Engineer: The target is the flagellar assembly factor FliW, from an unclassified Geomicrobium.

Target sequence: MKVSTKYFGEVESDLTEVIQFPYGLPGFEREKQFILLPFGADTDSPFHVLQSITRAEVAFIVADVFQFFPEYEVEISESDVLALELENEYRTALWGLITIKEPFADSTMNLVAPVVINVEKKLAKQSFKDHTTYTRKERLFRQVKEG

Starting minibinder: MIKFTSKDKSNGNRSYILRQPEDDLPKPNFRELFNKLFEKLQKDEGDEFGSFEDLKKKLRKALKTNDPEFRALAAILLNILDFIEQ

Backbone model:
Amino acid sequence: MKVSTKYFGEVESDLTEVIQFPYGLPGFEREKQFILLPFGADTDSPFHVLQSITRAEVAFIVADVFQFFPEYEVEISESDVLALELENEYRTALWGLITIKEPFADSTMNLVAPVVINVEKKLAKQSFKDHTTYTRKERLFRQVKEG
Amino acid sequence: MIKFTSKDKSNGNRSYILRQPEDDLPKPNFRELFNKLFEKLQKDEGDEFGSFEDLKKKLRKALKTNDPEFRALAAILLNILDFIEQ
């Protein structure tokens, strides 16, 4: 399957890599099928692109929340658990949407509304619980300051 | 592996707390690694990170250092900057 992407031109992807978003994303409710592409060729990078397979311009820079915020917790509803078929036997991933800033050190992650993914079932949804002390613009990097 | 802990809400509904246990956390975390990268860039090349192009110049120099972790982190950020500016 060929996918037109925002950052990488046309890429070849297997249909088994497609992640279903039954509810889309906020502001993009019609986009229900995405793939996760690593940023660049390196597999060690924490940064990925959540790319719509139908609209190249619909793409989001994301990273695994726990690679930046190891103590992160999020509350999700039982209805979301059921919709995503989340079980302890299945691997679950939490990805945060990143806003790139200039200067780059000011870049942020949205920790109020992570993307919750059932990795085995390829089902995902952006969480809607705001039961957290984190913000929508949580800084990825500690601010560099002159002491 | 992410763990689920059930929670009864005051309205009688149920929710779940998702967290990663400490013994499963990756080490070191990327936030700490990138903070060290920025500190080293500031000390070695001055403190200007205002533009993507200035940061990319510093990262290209970092690719030539003898520290493999520093090179790897620089490559990760340079890849992002190269793609978002195309």

What is the site?

Analyst: It spans an exposed target strand, Val74 to Ser77, and a surface rich in phenylalanines. All structures and binding outcomes here are computed predictions, not measurements.

Engineer: Each round edits the binder and is compared with the reference, the best design so far. First come Ile2→Tyr, Ile17→Lys and Phe49→Glu. Ile2 packs on target Phe66 and Thr92 to Leu94, Ile17 on Glu73 and Glu75, and Phe49 grazes Phe104. Is binding left intact?

Analyst: No, predicted binding is impaired. Tyr2 hydrogen-bonds to target Asp64 and Lys17 pairs with Glu73, but these polar gains apparently cannot replace the packing lost on Thr92 to Leu94.

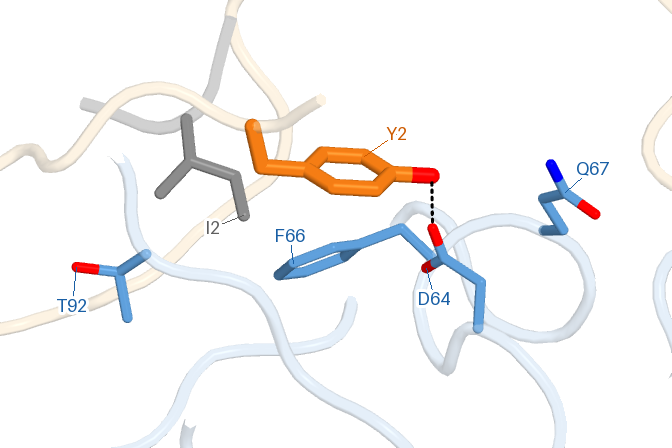
Ile2→Tyr near target Asp64 and Phe66, with the old side chain gray, the new orange and target residues blue. Here and below, any dashes link polar atoms that lie close in one sampled model; the description keeps to bonds found in a majority of the models.

Engineer: Take Phe4→Tyr, Gly50→Gln and Phe83→Ala. Phe4 contacts target Leu86 and Thr92, Gly50 grazes Pro103, and Phe83 meets Tyr7, Phe8 and Phe39. True or false: binding falls below the reference.

Analyst: False; predicted binding is about level, and the reference stays. Tyr4 keeps Leu86, Gln50 packs on Pro103, and Ala83 still reaches Tyr7 and Phe39, suggesting that its ring is dispensable.

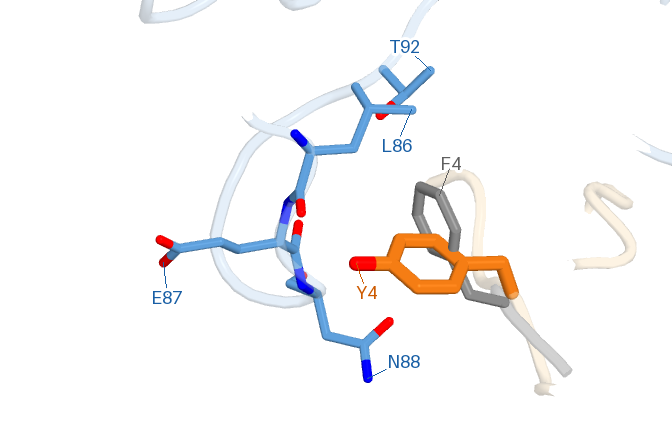
Phe4→Tyr beside target Leu86, Asn88 and Thr92.

Engineer: How does Phe34→Ile, Phe38→Tyr and Ala75→Tyr compare? Phe34 touches target Phe47, Phe68 and Phe141, Phe38 touches Phe104 and Phe141, and Ala75 has no steady partner.

Analyst: It falls short in the prediction. Ile34 keeps only Phe141, Tyr38 moves to Ala105, and Tyr75 grazes Ala41. Thinner aromatic packing is the likely cost.

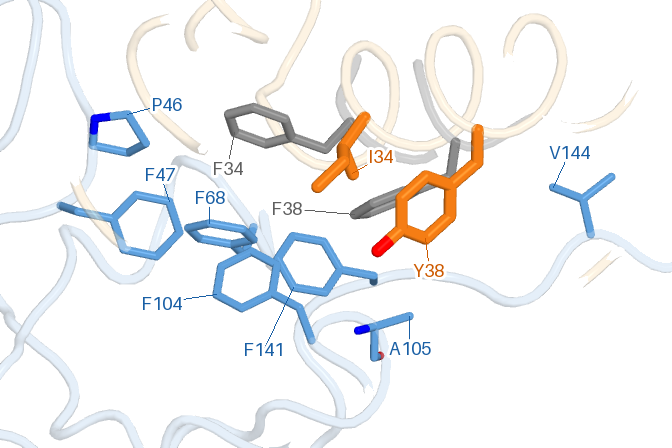
Phe34→Ile and Phe38→Tyr among target Phe47, Phe68, Phe104 and Phe141.

Engineer: Will Phe4→Val, Arg31→Glu and Phe83→Gly engage more strongly? Arg31 packs on target Phe68, Phe69 and Leu140, and hydrogen-bonds to the backbone of Arg139 and Leu140.

Analyst: No, far less strongly, the model predicts. Glu31 loses those hydrogen bonds, plausibly because a carboxylate cannot donate to carbonyls. Val4 also leaves Leu86 and Gly83 hardly touches anything, so the blame may be shared.

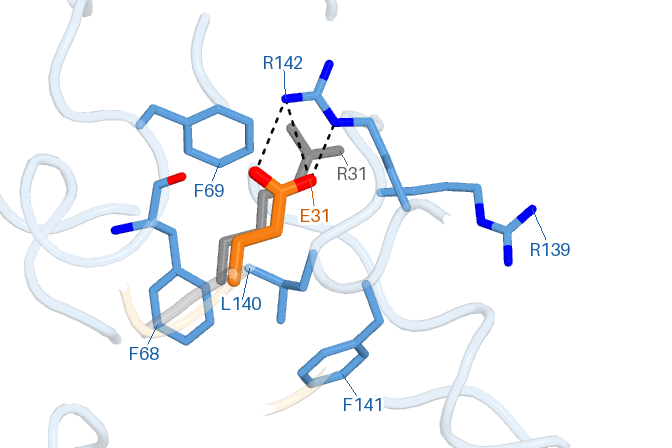
Arg31→Glu near target Phe68, Arg139 and Leu140.

Engineer: Do Lys9→Val, Leu18→Ile and Leu77→Glu weaken or strengthen binding? Lys9 grazes target Glu75, Leu18 pairs with Val74 and packs on Ile76 and Leu94, and Leu77 touches Phe104.

Analyst: They weaken predicted binding. All three keep their contacts, but Glu77 puts a charge against Phe104, probably a poor match, and binder Phe38 loses that ring.

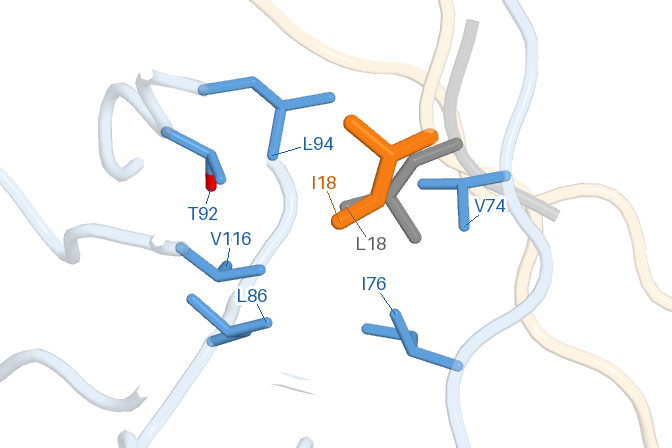
Leu18→Ile beside target Val74, Ile76 and Leu94.

Engineer: Does binding survive Arg14→Ser, Ile80→Pro and Leu81→Ala? Arg14 bonds to target Glu78's backbone, Ile80 packs on Phe39 and Phe47, and Leu81 on Phe104.

Analyst: No, predicted binding drops sharply, and the model cannot place the binder reliably. Proline may disrupt the third helix, but there are no dependable contacts to interpret.

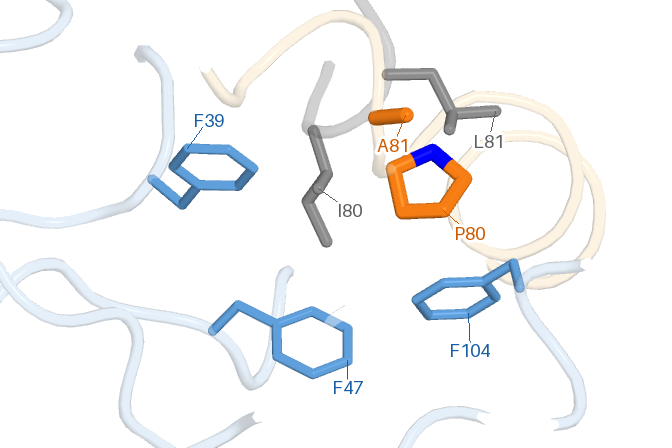
Ile80→Pro and Leu81→Ala with target Phe39, Phe47 and Phe104.

Engineer: Consider Ile17→Phe, Phe30→Glu and Ile80→Thr, where Phe30 lies on target Pro46, Gln67 and Phe68. True or false: this binds less well than the reference.

Analyst: True, far less well by prediction. Phe17 loses Glu73 and Glu75. Glu30 and Thr80 keep their partners, but likely bring too much polarity to a greasy surface.

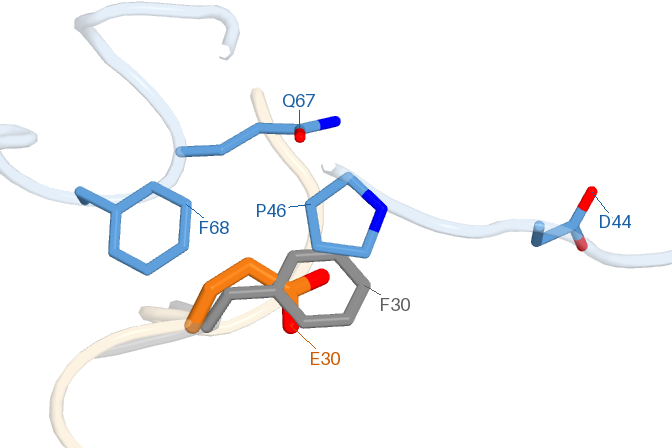
Phe30→Glu near target Asp44, Pro46, Gln67 and Phe68.

Engineer: Do Phe4→Ile, Arg14→Lys and Leu25→Lys retain, exceed or fall short of the reference's binding? The old residues touch target Leu86 and Thr92, Glu78, and Pro70, respectively.

Analyst: They are predicted to exceed it, and become the reference. Ile4 packs on Leu86 and Glu87 and gains a backbone hydrogen bond to Asn88. Lys14 stays on Glu78, while Lys25 keeps Pro70 and adds a salt bridge to Glu71. Either new bond could contribute.

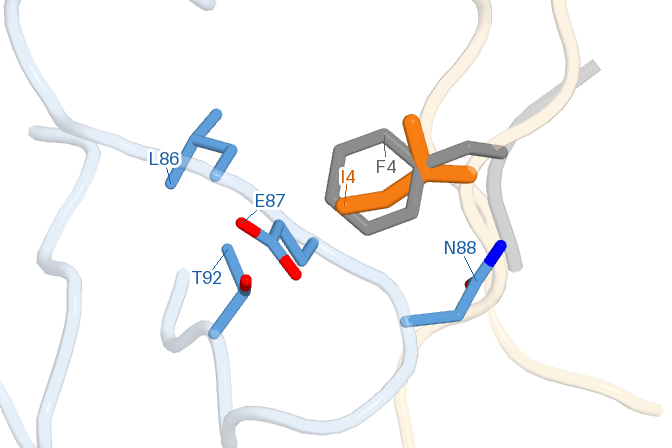
Phe4→Ile beside target Leu86, Glu87 and Asn88.

Engineer: Will Asn29→Thr, Ser51→Thr and Phe83→Lys tighten binding? Asn29 touches target Gln67, Ser51 grazes Glu102, and Phe83 sits by Tyr7, Phe8 and Phe39.

Analyst: Yes, predicted binding is stronger, and all three carry forward. Thr29 adds Pro70, while Thr51 changes little. Lys83 keeps the three aromatic partners, perhaps laying its carbon chain against them with its charge in water. No edit can be credited alone.

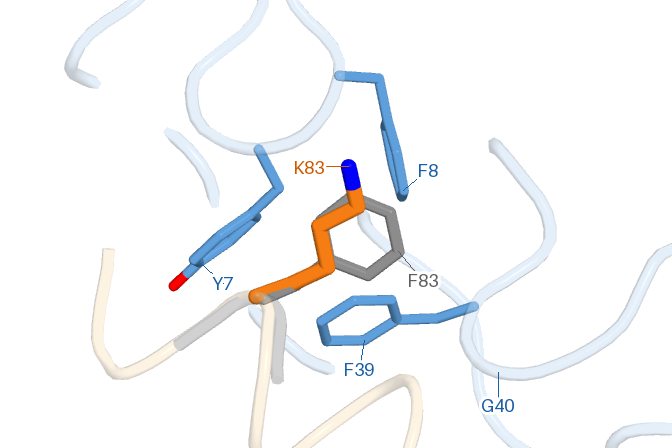
Phe83→Lys beside target Tyr7, Phe8 and Phe39.

Engineer: Which way do Arg19→Gly, Gln20→Lys and Thr51→Ser move binding? Arg19 forms a salt bridge with target Glu73, Gln20 packs on Phe66, and Thr51 grazes Glu102.

Analyst: The model predicts weakening. Lys20 and Ser51 keep their contacts, but Gly19 loses the salt bridge and may loosen the binder's strand.

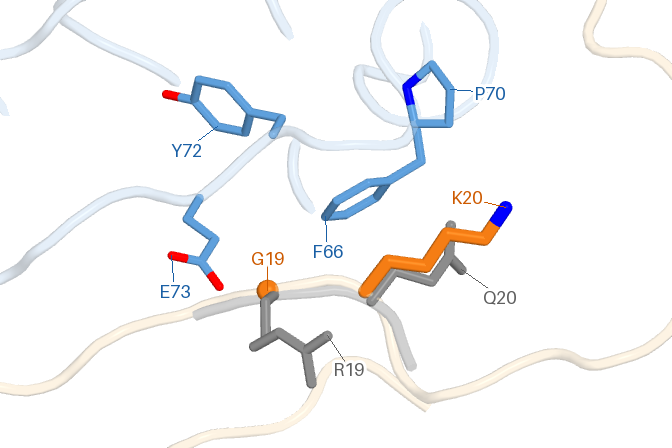
Arg19→Gly and Gln20→Lys near target Phe66 and Glu73.

Engineer: Do Ile2→Met, Lys7→Tyr and Phe38→Gln leave binding intact? Ile2 and Phe38 have their original partners, and Lys7 pairs with target Glu75.

Analyst: No, predicted binding suffers. Met2 loses Ala93, Tyr7 trades the salt bridge for a hydrogen bond, and Gln38 leaves Phe104 and Phe141. Each could cost something.

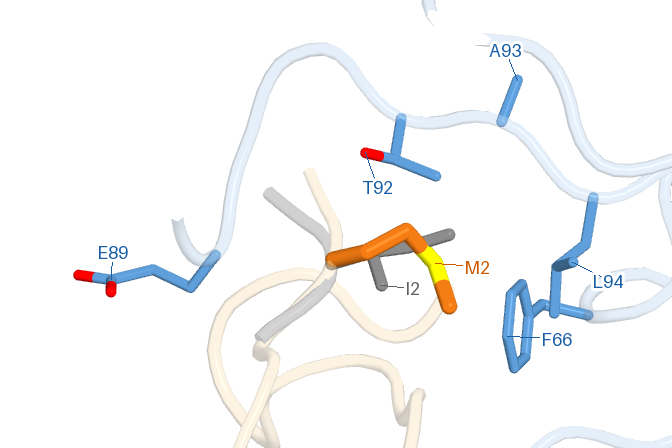
Ile2→Met near target Phe66, Thr92, Ala93 and Leu94.

Engineer: Take Phe38→Tyr, Leu55→Val and Asn79→Leu. Phe38 and Leu55 share target Phe104, and Asn79 hydrogen-bonds to Gly40's backbone. True or false: binding declines.

Analyst: True, as modelled. Val55 keeps Phe104, Leu79 swaps its hydrogen bond for packing on Phe39, and Tyr38 has no steady partner. Tyrosine again misses both target rings, so its hydroxyl may fit poorly.

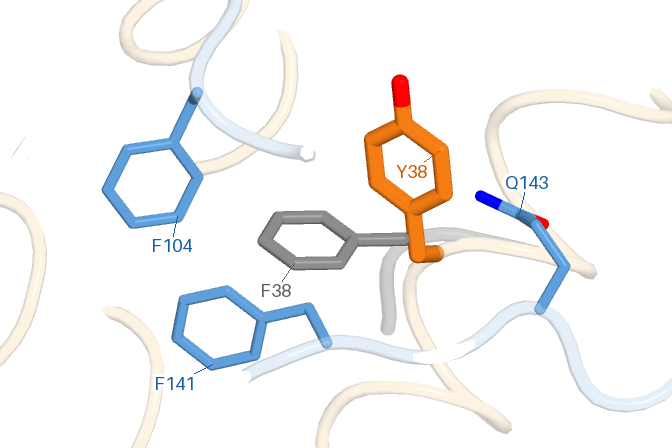
Phe38→Tyr near target Phe104 and Phe141.

Engineer: Where do Ile2→Phe, Tyr16→Ala and Arg19→Phe stand against the reference? Ile2 sits by target Leu94 and Arg19 by Glu73; Tyr16 pairs with Ile76's backbone and packs on Glu78 and Val81.

Analyst: Below it in predicted binding. The pose shifts: Phe2 takes over the Ile76 pairing, while Ala16 and Phe19 leave the target strand. The original strand alignment seems preferable.

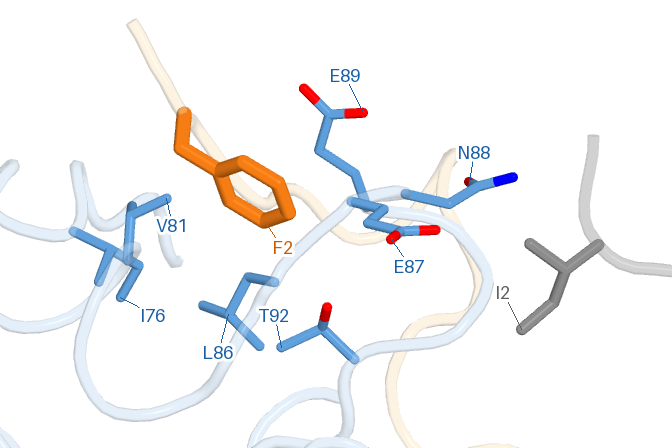
Ile2→Phe near target Ile76, Val81 and Leu86, with the old binder overlaid on the new pose.

Engineer: Will Tyr16→Glu, Arg19→Met and Glu48→Gln bind more strongly? The first two sit along that target strand, and Glu48 grazes Lys145.

Analyst: No, less strongly in the model. Gln48 packs on Lys145, but the pose shifts and neither Glu16 nor Met19 holds a contact. The acidic strand may repel Glu16.

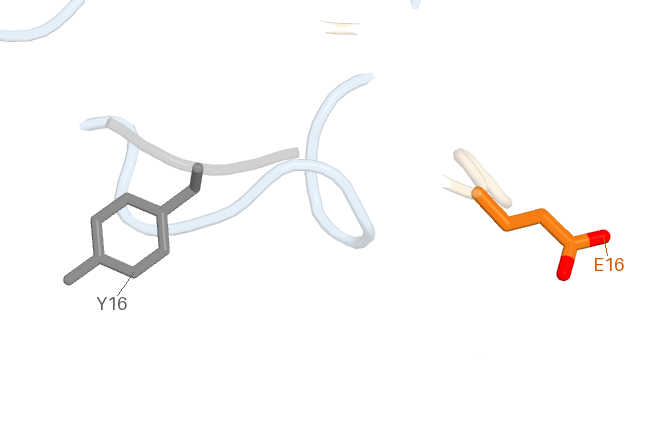
Tyr16→Glu, with the old binder overlaid on the new pose and no target residue close enough to draw.

Engineer: Do Met1→Gly, Phe30→Met and Glu48→Lys weaken or strengthen it? Met1 touches target Tyr90 and Arg91, Phe30 touches Asp44, Pro46 and Gln67, and Glu48 grazes Lys145.

Analyst: Neither; predicted binding is steady, and the reference stays. Gly1 loses contact and Lys48 only brushes Glu146, so both look peripheral. Met30 keeps Pro46 and the Gln67 backbone bonds, suggesting that a nonpolar chain suffices.

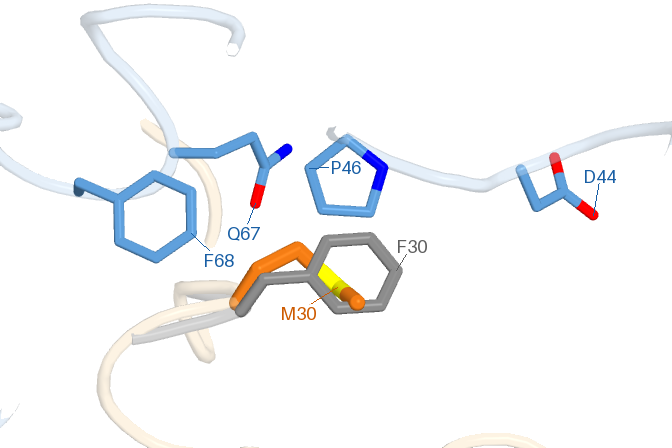
Phe30→Met beside target Pro46 and Gln67.

Engineer: Is binding preserved with Tyr16→Leu, Arg31→Tyr and Glu48→Asp? Tyr16 and Glu48 sit as before, and Arg31 hydrogen-bonds to the backbone of target Phe68, Arg139 and Leu140.

Analyst: No, the predicted loss is large. Leu16 keeps the strand pairing and Asp48 grazes Pro103, but Tyr31 loses all those hydrogen bonds. Both Arg31 replacements accompany large drops, suggesting that its guanidinium group matters.

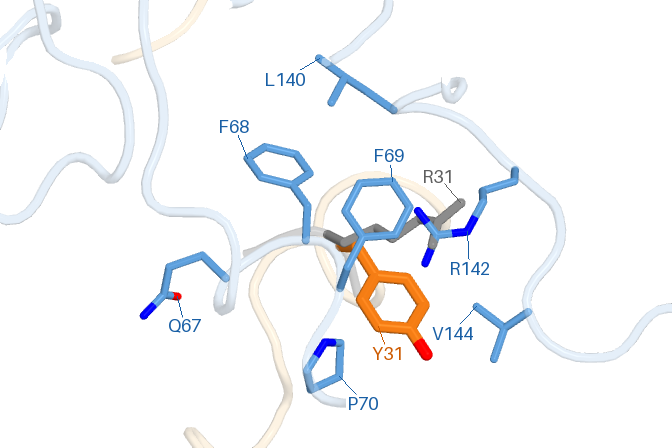
Arg31→Tyr near target Gln67, Phe68 and Leu140.

Engineer: Consider Ile4→Val, Ser15→Tyr and Phe34→Leu. Ile4 touches target Leu86 to Asn88, Ser15 hydrogen-bonds to Glu75, and Phe34 meets Pro46, Phe47, Phe68 and Phe141. True or false: this binds less well.

Analyst: True, by prediction. Val4 barely reaches the target, Tyr15 loses the hydrogen bond, and Leu34 loses Pro46 and Phe47. The smaller side chains at 4 and 34 probably underfill their sites.

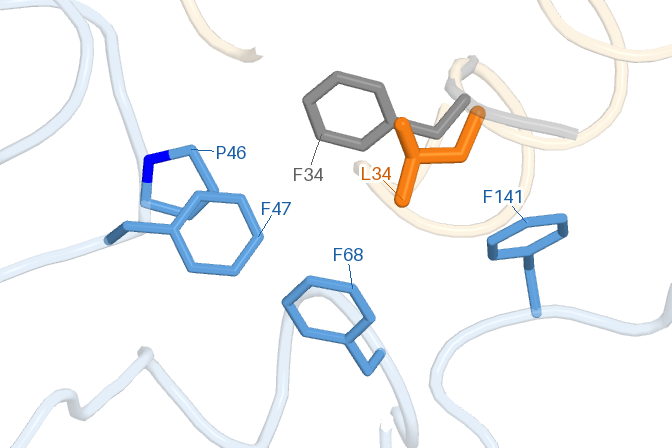
Phe34→Leu among target Pro46, Phe47, Phe68 and Phe141.

Engineer: Which design is best overall?

Analyst: The one carrying Phe4→Ile, Arg14→Lys, Leu25→Lys, Asn29→Thr, Ser51→Thr and Phe83→Lys. It is predicted to bind better than the start, with a confidently modelled interface.

Final sequence: MIKITSKDKSNGNKSYILRQPEDDKPKPTFRELFNKLFEKLQKDEGDEFGTFEDLKKKLRKALKTNDPEFRALAAILLNILDKIEQ

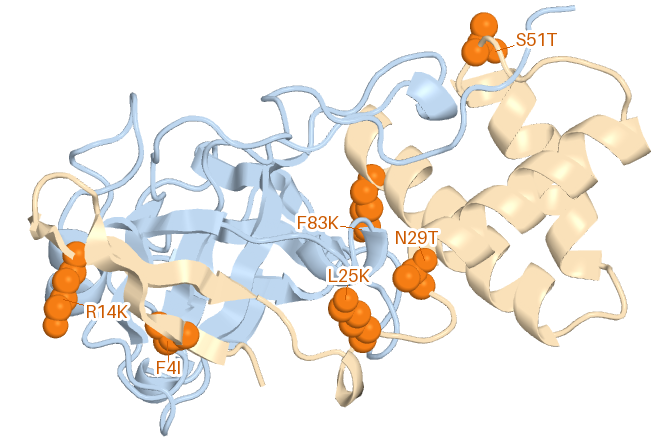
The final complex, with the target pale blue, the binder pale orange and changed side chains as orange spheres.

Engineer: What does this target want?

Analyst: The predictions favor a binder strand paired through Tyr16 and Leu18, with isoleucines at 2 and 4 packing nearby. Lys7, Arg19 and Lys25 complement target Glu75, Glu73 and Glu71, and Arg31 supplies hydrogen bonds to the target backbone. Binder Phe34 and Phe38, with nonpolar residues at 30, 77 and 80, cover the aromatic surface, while positions 1, 48 and 83 appear more forgiving.

Since the edits come in groups, individual preferences remain inferences. The predictions argue against replacing Arg31, shrinking Phe34, putting polar groups against the central phenylalanines, placing proline in the third helix, or disturbing the strand alignment.